The target was a DUF2285 domain-containing protein from Sphingomonadaceae, possibly just one domain of it.

Target sequence: MPCTVFEVRRLAPEASVATRYDQQHFVTYARLLSAERAGADWREAASSILLCDVDRDPDGSRQCWESHLARAHWVVGA

Starting nanobody (VHH), numbered sequentially rather than by an antibody scheme: QVQLVETGGGLVQPGGSLRLSCTASGFIFSKNLMTWYRQAPGKQRELVAVILTSTGLANYTDSVRGRFTISRDNTKNMVYLQMNSLKPEDTAVYYCNVVRNSSWGQGTQVTVSS

The predicted pose of the binder on its target:
Amino acid sequence: MPCTVFEVRRLAPEASVATRYDQQHFVTYARLLSAERAGADWREAASSILLCDVDRDPDGSRQCWESHLARAHWVVGA
Amino acid sequence: QVQLVETGGGLVQPGGSLRLSCTASGFIFSKNLMTWYRQAPGKQRELVAVILTSTGLANYTDSVRGRFTISRDNTKNMVYLQMNSLKPEDTAVYYCNVVRNSSWGQGTQVTVSS
């Protein structure tokens, strides 16, 4: 199913406070952090959680995954 | 080590309400993403709600949005799930957790049946 409730941007925010985008993606952030803890491959996380087309755009998908994972880590702190 | 204890489950009729509680320890509670999950028999555990404890901002999956409210009390290291307008499909064992933690508590059973 290609339909999602929230638009996932190529890059997550870099603001020094939690943003509306962050709040809208707290579920996504929780899933990314859980997948990382479980040792999931980034391609699987990008495709299943961020709904990236990794085969068509591997570089963009990698960038999307890296930025959102980094943001998820920032949201929960050090 | 992380410890999570869920309470407040029970049997309730459709349309009813329950309030679940989660007592948490073993990690920095006041700046974290706390979660509620549920698991119905024969199904995979699914995320229900998330709260950023530092701000109180929350989000929900579509199946519960508008009916469930997650909240926290940083002074007691507690997370709550207020469940209103309960439906039979909400029947499950409910678990709280903190992101990055791979261990689960025993959960609390919620049964919605007439």

All structures and binding outcomes here are computational predictions, and none came from an assay.

## Design 1: L52V

When L52V was introduced, the predicted verdict for binding was impairment. The binder's L52, in CDR2, had packed against target F26 and V75, and with valine the complex could not be modelled reliably. Valine is hydrophobic but shorter, so lost reach may have mattered in this sequence, though no contacts were available to confirm it.

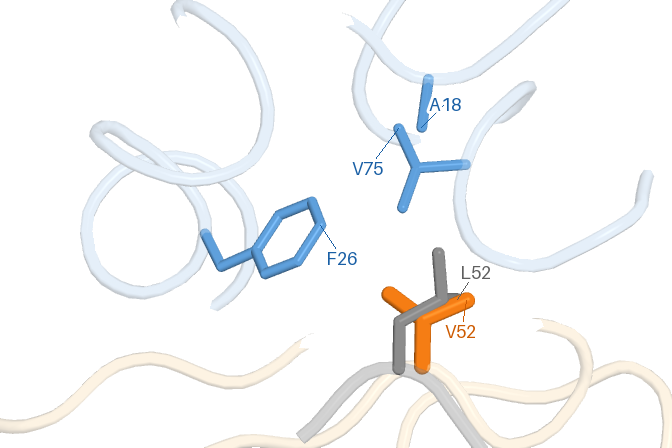
L52V near target A18, F26 and V75, with the old side chain gray, the new one orange and the target's residues blue. These views use one predicted model apiece and draw its polar contacts as dashes; the discussion ignores those that don't recur across predictions.

## Design 2: K31Y and L57T

In the K31Y and L57T variant, the predicted interaction with the target was greatly weakened. The binder's K31 in CDR1 had only grazed target V76, while its L57 in CDR2 had rested on target Q23 and F26. No dependable binding arrangement emerged. A smaller, polar threonine could have been a poor partner for the aromatic ring, but the bulky tyrosine might also have contributed.

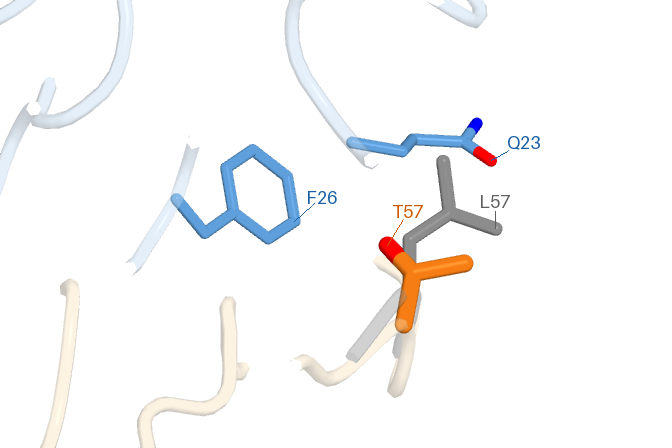
L57T beside target Q23 and F26.

## Design 3: V50K and S102D

With V50K and S102D in place, the binder was predicted to fall far short of the starting design. Its V50 in CDR2 had sat against target F26 and V27, whereas its S102 in CDR3 had just brushed target R37. The variant had no clear placement. Burying a charged lysine on a hydrophobic patch seemed the likelier problem, although the substitutions were not tested separately.

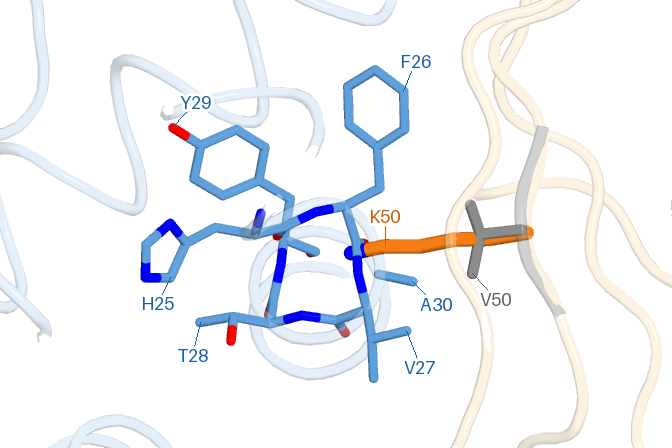
V50K laid onto the earlier design's pose, near target F26, V27 and A30.

## Design 4: L57V

In the L57V variant, the binder's modelled hold on the target was weaker. Valine still touched target Q23 and F26, and the binder's N59 gained contact with target V27. However, the backbone of binder A58 lost its hydrogen bond to target Q23. Valine branches at the beta carbon, right next to the backbone, which may have nudged this stretch of CDR2 out of position.

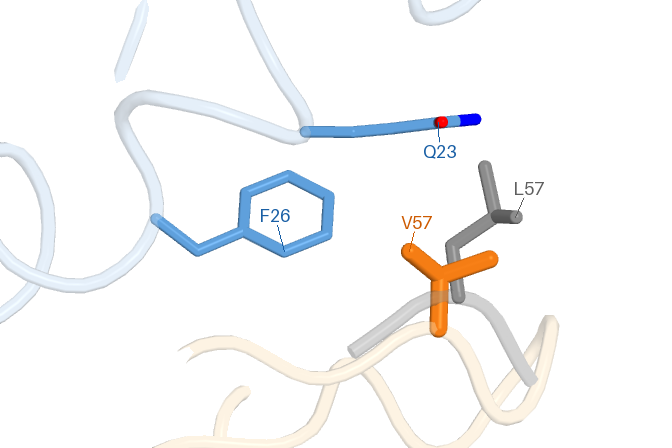
L57V beside target Q23 and F26.

## Design 5: A58Q

Against the target, A58Q made for a worse predicted binder. This CDR2 residue hydrogen-bonded to target Q23 through its backbone, and glutamine kept that bond without adding any contact. The contacts therefore did not explain the decline.

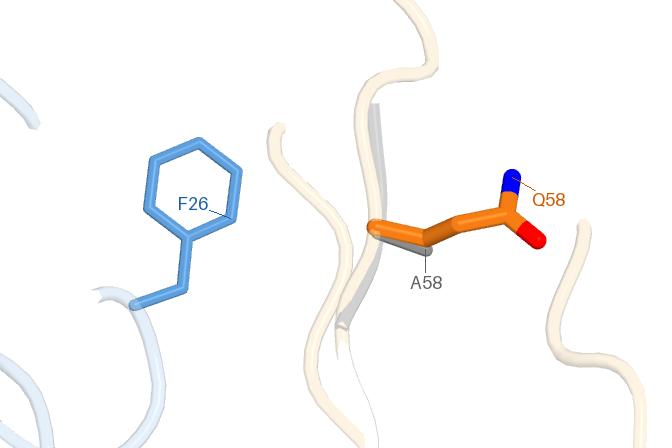
A58Q with target F26.

## Design 6: L33P and L57I

When L33P and L57I were introduced, the computed verdict was severe impairment. The binder's L33 in CDR1 had nestled against target F26, V75 and V76, and its L57 against target Q23 and F26. The variant could not be placed with confidence. Proline restricts the backbone and removes its NH, while isoleucine is beta-branched like valine, so either substitution could have disturbed the binding surface.

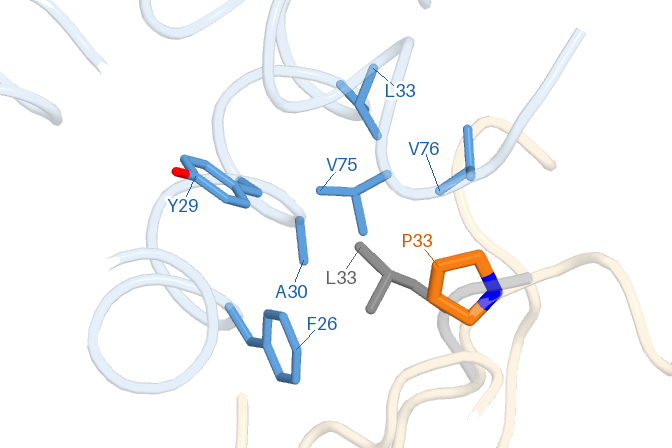
L33P laid onto the earlier design's pose, near target F26, V75 and V76.

## Design 7: L33M

In the L33M variant, the predicted interaction with the target was strengthened. Methionine kept the leucine's contacts with target F26 and V76, gave up V75 and reached A30. Its unbranched, flexible side chain probably fitted this hydrophobic surface more comfortably. This became the best design so far, and L33M was carried forward.

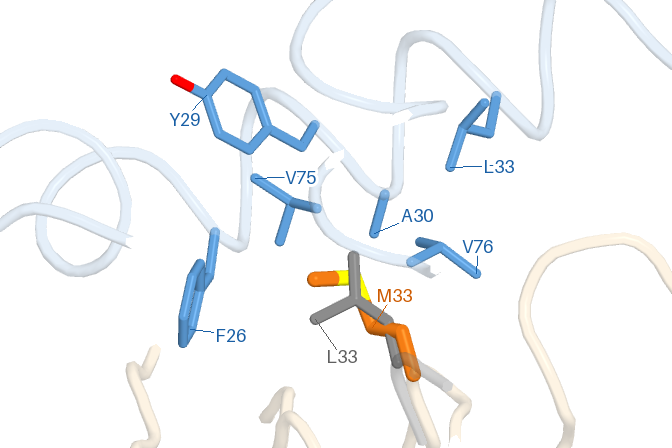
L33M among target F26, A30, V75 and V76.

## Design 8: V50G

With V50G in place, the binder was predicted to badly underperform the best design so far. Glycine removed the side chain that had lain against target F26 and V27, and no convincing complex was found. It probably left a hole in the hydrophobic contact and may also have loosened the binder's backbone.

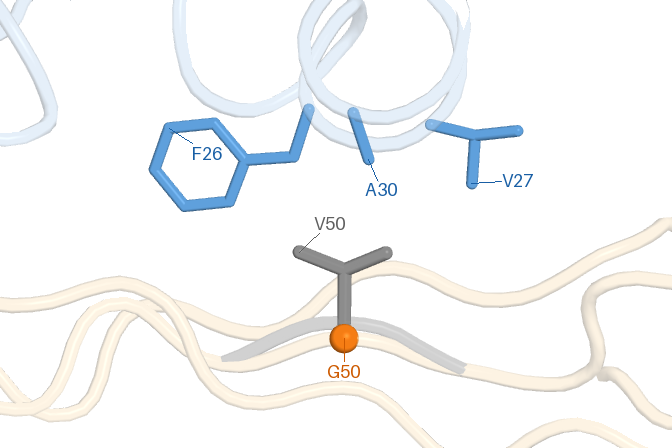
V50G laid onto the earlier design's pose, near target F26, V27 and A30.

## Design 9: L57I and V99L

In the L57I and V99L variant, the binder's computed hold on the target was much weaker. Its L57 had contacted target Q23 and F26, and its V99 in CDR3 had fitted against target A30, L33 and V76. The variant's position on the target was uncertain. Both substitutions kept hydrophobic character, which pointed to a problem of shape, whether branching at 57, extra bulk at 99 or both.

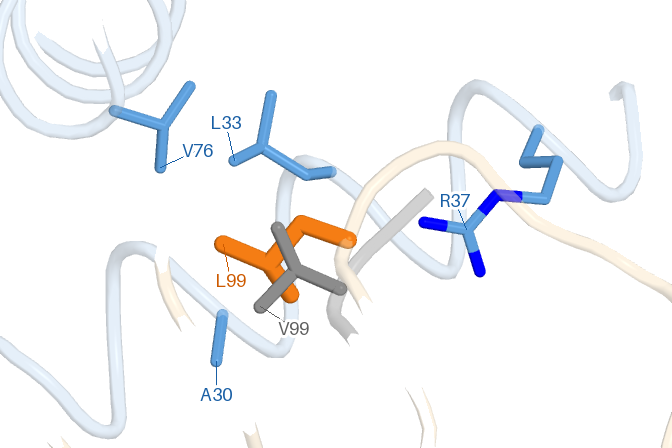
V99L near target A30, L33, R37 and V76.

## Design 10: N32P and L52I

Against the target, N32P with L52I made for a far worse predicted binder. The binder's N32 in CDR1 had only skimmed target V76, and proline made no lasting contact. Isoleucine at 52 kept target F26 but lost V75, while binder Y37 gained a hydrogen bond to target S34. These modest shifts did not readily explain so large a drop. Proline may have distorted CDR1 next to M33, but its effect was not isolated.

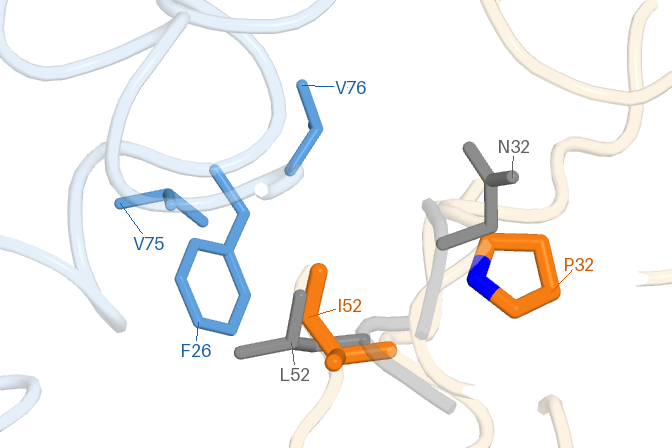
L52I and N32P near target F26, V75 and V76.

## Design 11: N59H

When N59H was introduced, the predicted verdict was a large impairment. The binder's N59 in CDR2 had hydrogen-bonded to the backbone of target Q23 and Q24. Histidine kept the bond to Q23 and packed against Q24, F26 and V27, but lost the bond to Q24. The added packing apparently could not replace the precise fit of asparagine's small amide against the target backbone.

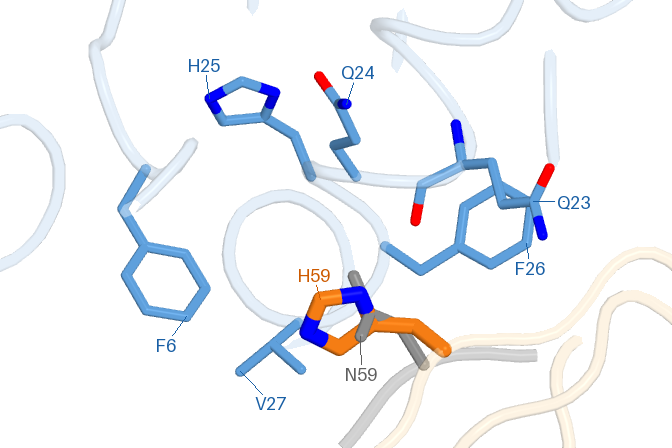
N59H near target Q23, Q24, F26 and V27.

## Design 12: V50A

In the V50A variant, the modelled interaction with the target was greatly weakened. Where valine had pressed against target F26 and V27, alanine made only glancing contact with F26. Together with the glycine and lysine variants, this suggested that binder position 50 needed a side chain both nonpolar and large enough to fill the space.

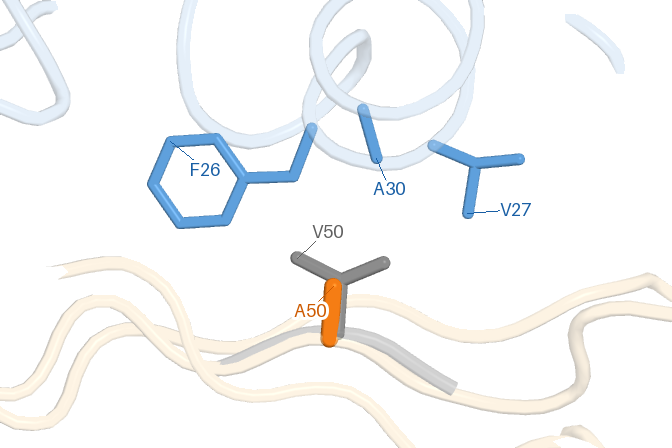
V50A near target F26, V27 and A30.

## Design 13: N59V

With N59V in place, the binder was predicted to trail the best design so far by a wide margin. Valine's side chain cannot make asparagine's hydrogen bonds to the backbone of target Q23 and Q24, and the variant had no reliable binding mode. As with histidine, the likely cost was leaving the target's backbone without a well-matched polar partner.

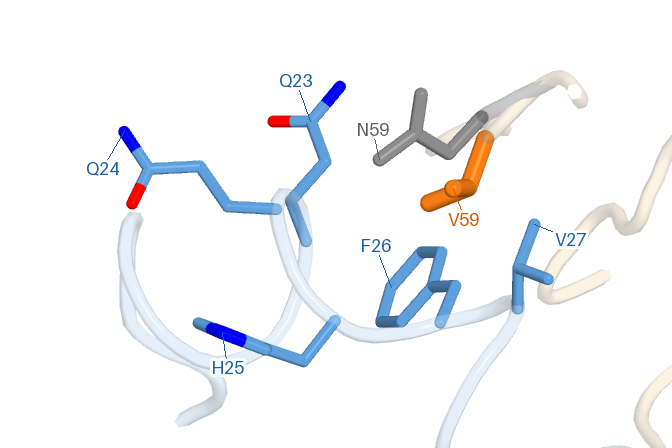
N59V laid onto the earlier design's pose, near target Q23, Q24 and V27.

## Design 14: L52N and S102I

In the L52N and S102I variant, the binder's expected hold on the target was far weaker. Its L52 had lain against target F26 and V75, while its S102 had no consistent target contact in the best design so far. The new complex could not be resolved. A polar amide facing hydrophobic side chains was the more obvious suspect, though an effect of isoleucine on CDR3 could not be excluded.

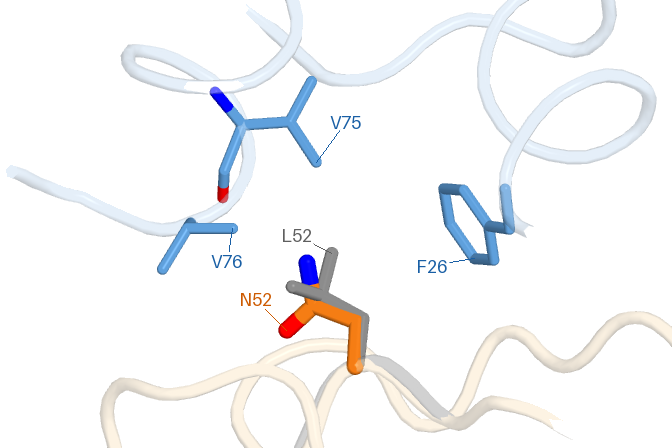
L52N laid onto the earlier design's pose, near target F26, V75 and V76.

## Design 15: R100S

Against the target, R100S made for a better predicted binder. The binder's R100 in CDR3 had hydrogen-bonded to target H73 and, through its own backbone, to target R37. Serine traded these for a hydrogen bond to the backbone of target L33. A short polar residue may have suited this spot by sitting close to the helix and removing a positive charge near target R37. R100S joined L33M in the best design so far.

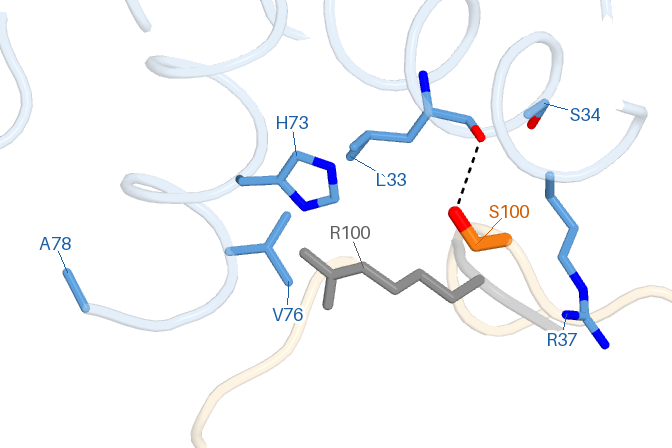
R100S near target L33, R37 and H73.

## Design 16: L57I

When L57I was introduced alone, the computed verdict was impairment. Isoleucine still met target Q23 and F26, but binder A58 lost its backbone hydrogen bond to Q23, and binder V99 lost contact with target V76. The same hydrogen bond had disappeared with L57V, supporting the idea that beta-branching at 57 shifted the neighboring backbone. This may also have contributed to the declines in designs 2, 6 and 9.

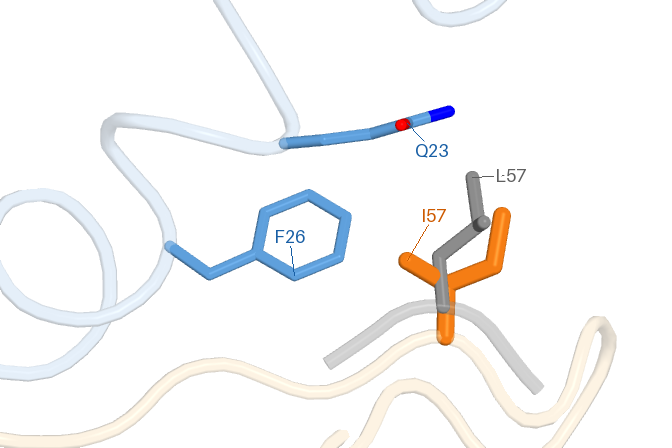
L57I beside target Q23 and F26.

## Design 17: L52D

In the L52D variant, the predicted interaction with the target was sharply weakened. The leucine that had contacted target F26 and V75 became a charged aspartate, and no trustworthy complex resulted. A carboxylate is costly to strip of water, and these nonpolar target side chains probably offered nothing in return.

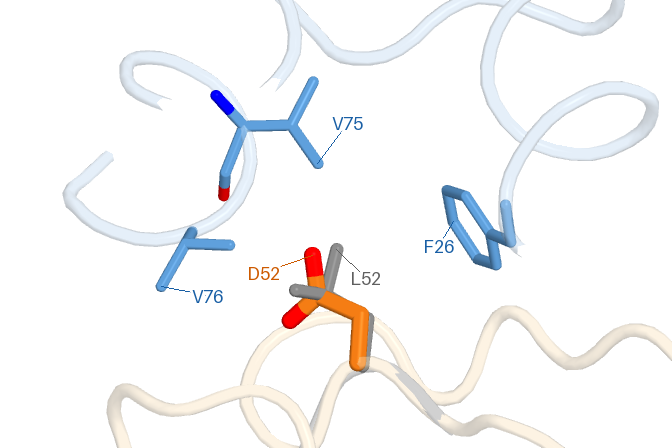
L52D laid onto the earlier design's pose, near target F26, V75 and V76.

## Design 18: L52V and S102T

With L52V and S102T in place, the binder was predicted to outbind the best design so far, and both substitutions were kept. Valine at 52 retained target F26 but lost V75, and binder M33 also lost its contact with F26. Threonine at 102 only brushed target R37, as serine had. The contacts did not explain the gain. L52V alone had lowered predicted binding in the starting sequence, so its effect may have depended on S102T or on the earlier L33M and R100S.

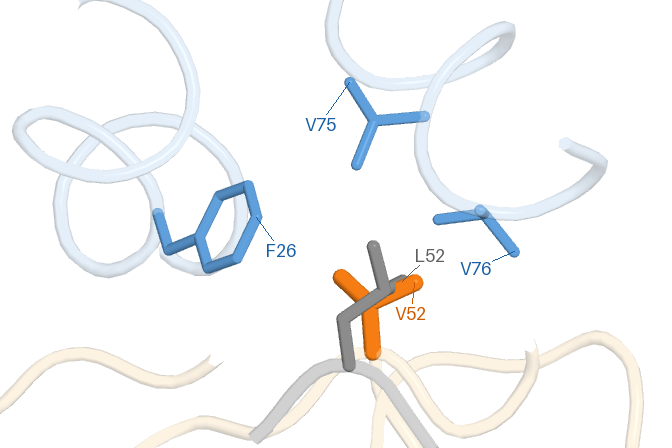
L52V near target F26, V75 and V76.

## The best design and what the target wants

Design 18 was the best overall. It carried L33M, L52V, R100S and S102T, had a confidently modelled interface, and was predicted to bind far better than the starting nanobody.

Final sequence: QVQLVETGGGLVQPGGSLRLSCTASGFIFSKNMMTWYRQAPGKQRELVAVIVTSTGLANYTDSVRGRFTISRDNTKNMVYLQMNSLKPEDTAVYYCNVVSNTSWGQGTQVTVSS

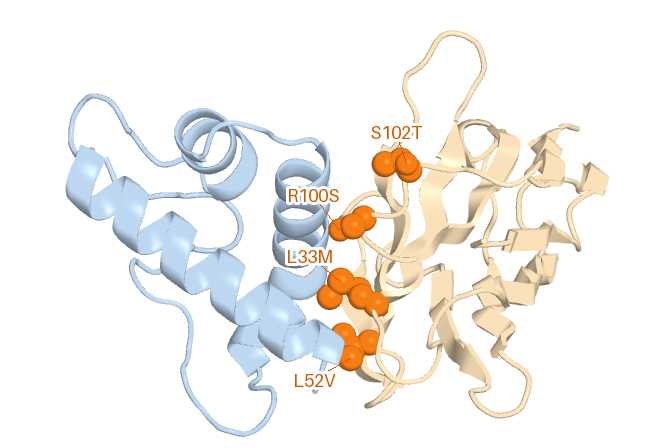
The whole final complex, with the target pale blue, the binder pale orange and the side chains that differ from the start as orange spheres.

The predictions favored hydrophobic cover over target F26 and V27. Binder V50 touched both, V52 and L57 met F26, and framework residues L47 and T61 met V27. Valine was the best residue tried at 50, where smaller side chains fared very poorly, as did the design containing lysine. Position 52 favored leucine or valine depending on the surrounding sequence, and designs with asparagine or aspartate there dropped steeply. At 57, leucine was preferred to beta-branched residues.

Beside that patch, the predictions favored precise hydrogen bonding, from the backbone of binder A58 to target Q23 and from binder N59 to the backbone of target Q23 and Q24. Alanine did better than glutamine at 58, and neither histidine nor valine could stand in for asparagine at 59.

Further along the target, they favored a flexible methionine at binder 33 against target A30, with binder V99 against target A30 and L33. At binder 100, a small serine was preferred to arginine, bonding to the backbone of target L33 and resting against R37. Binder K31 also hydrogen-bonded to the backbone of target G77 in the final model. The changes to avoid, on these predictions, were charge or cavities at the F26 patch, beta-branching at 57 and loss of the amide at 59. Proline in CDR1 also looked risky, although it was only tried alongside other substitutions.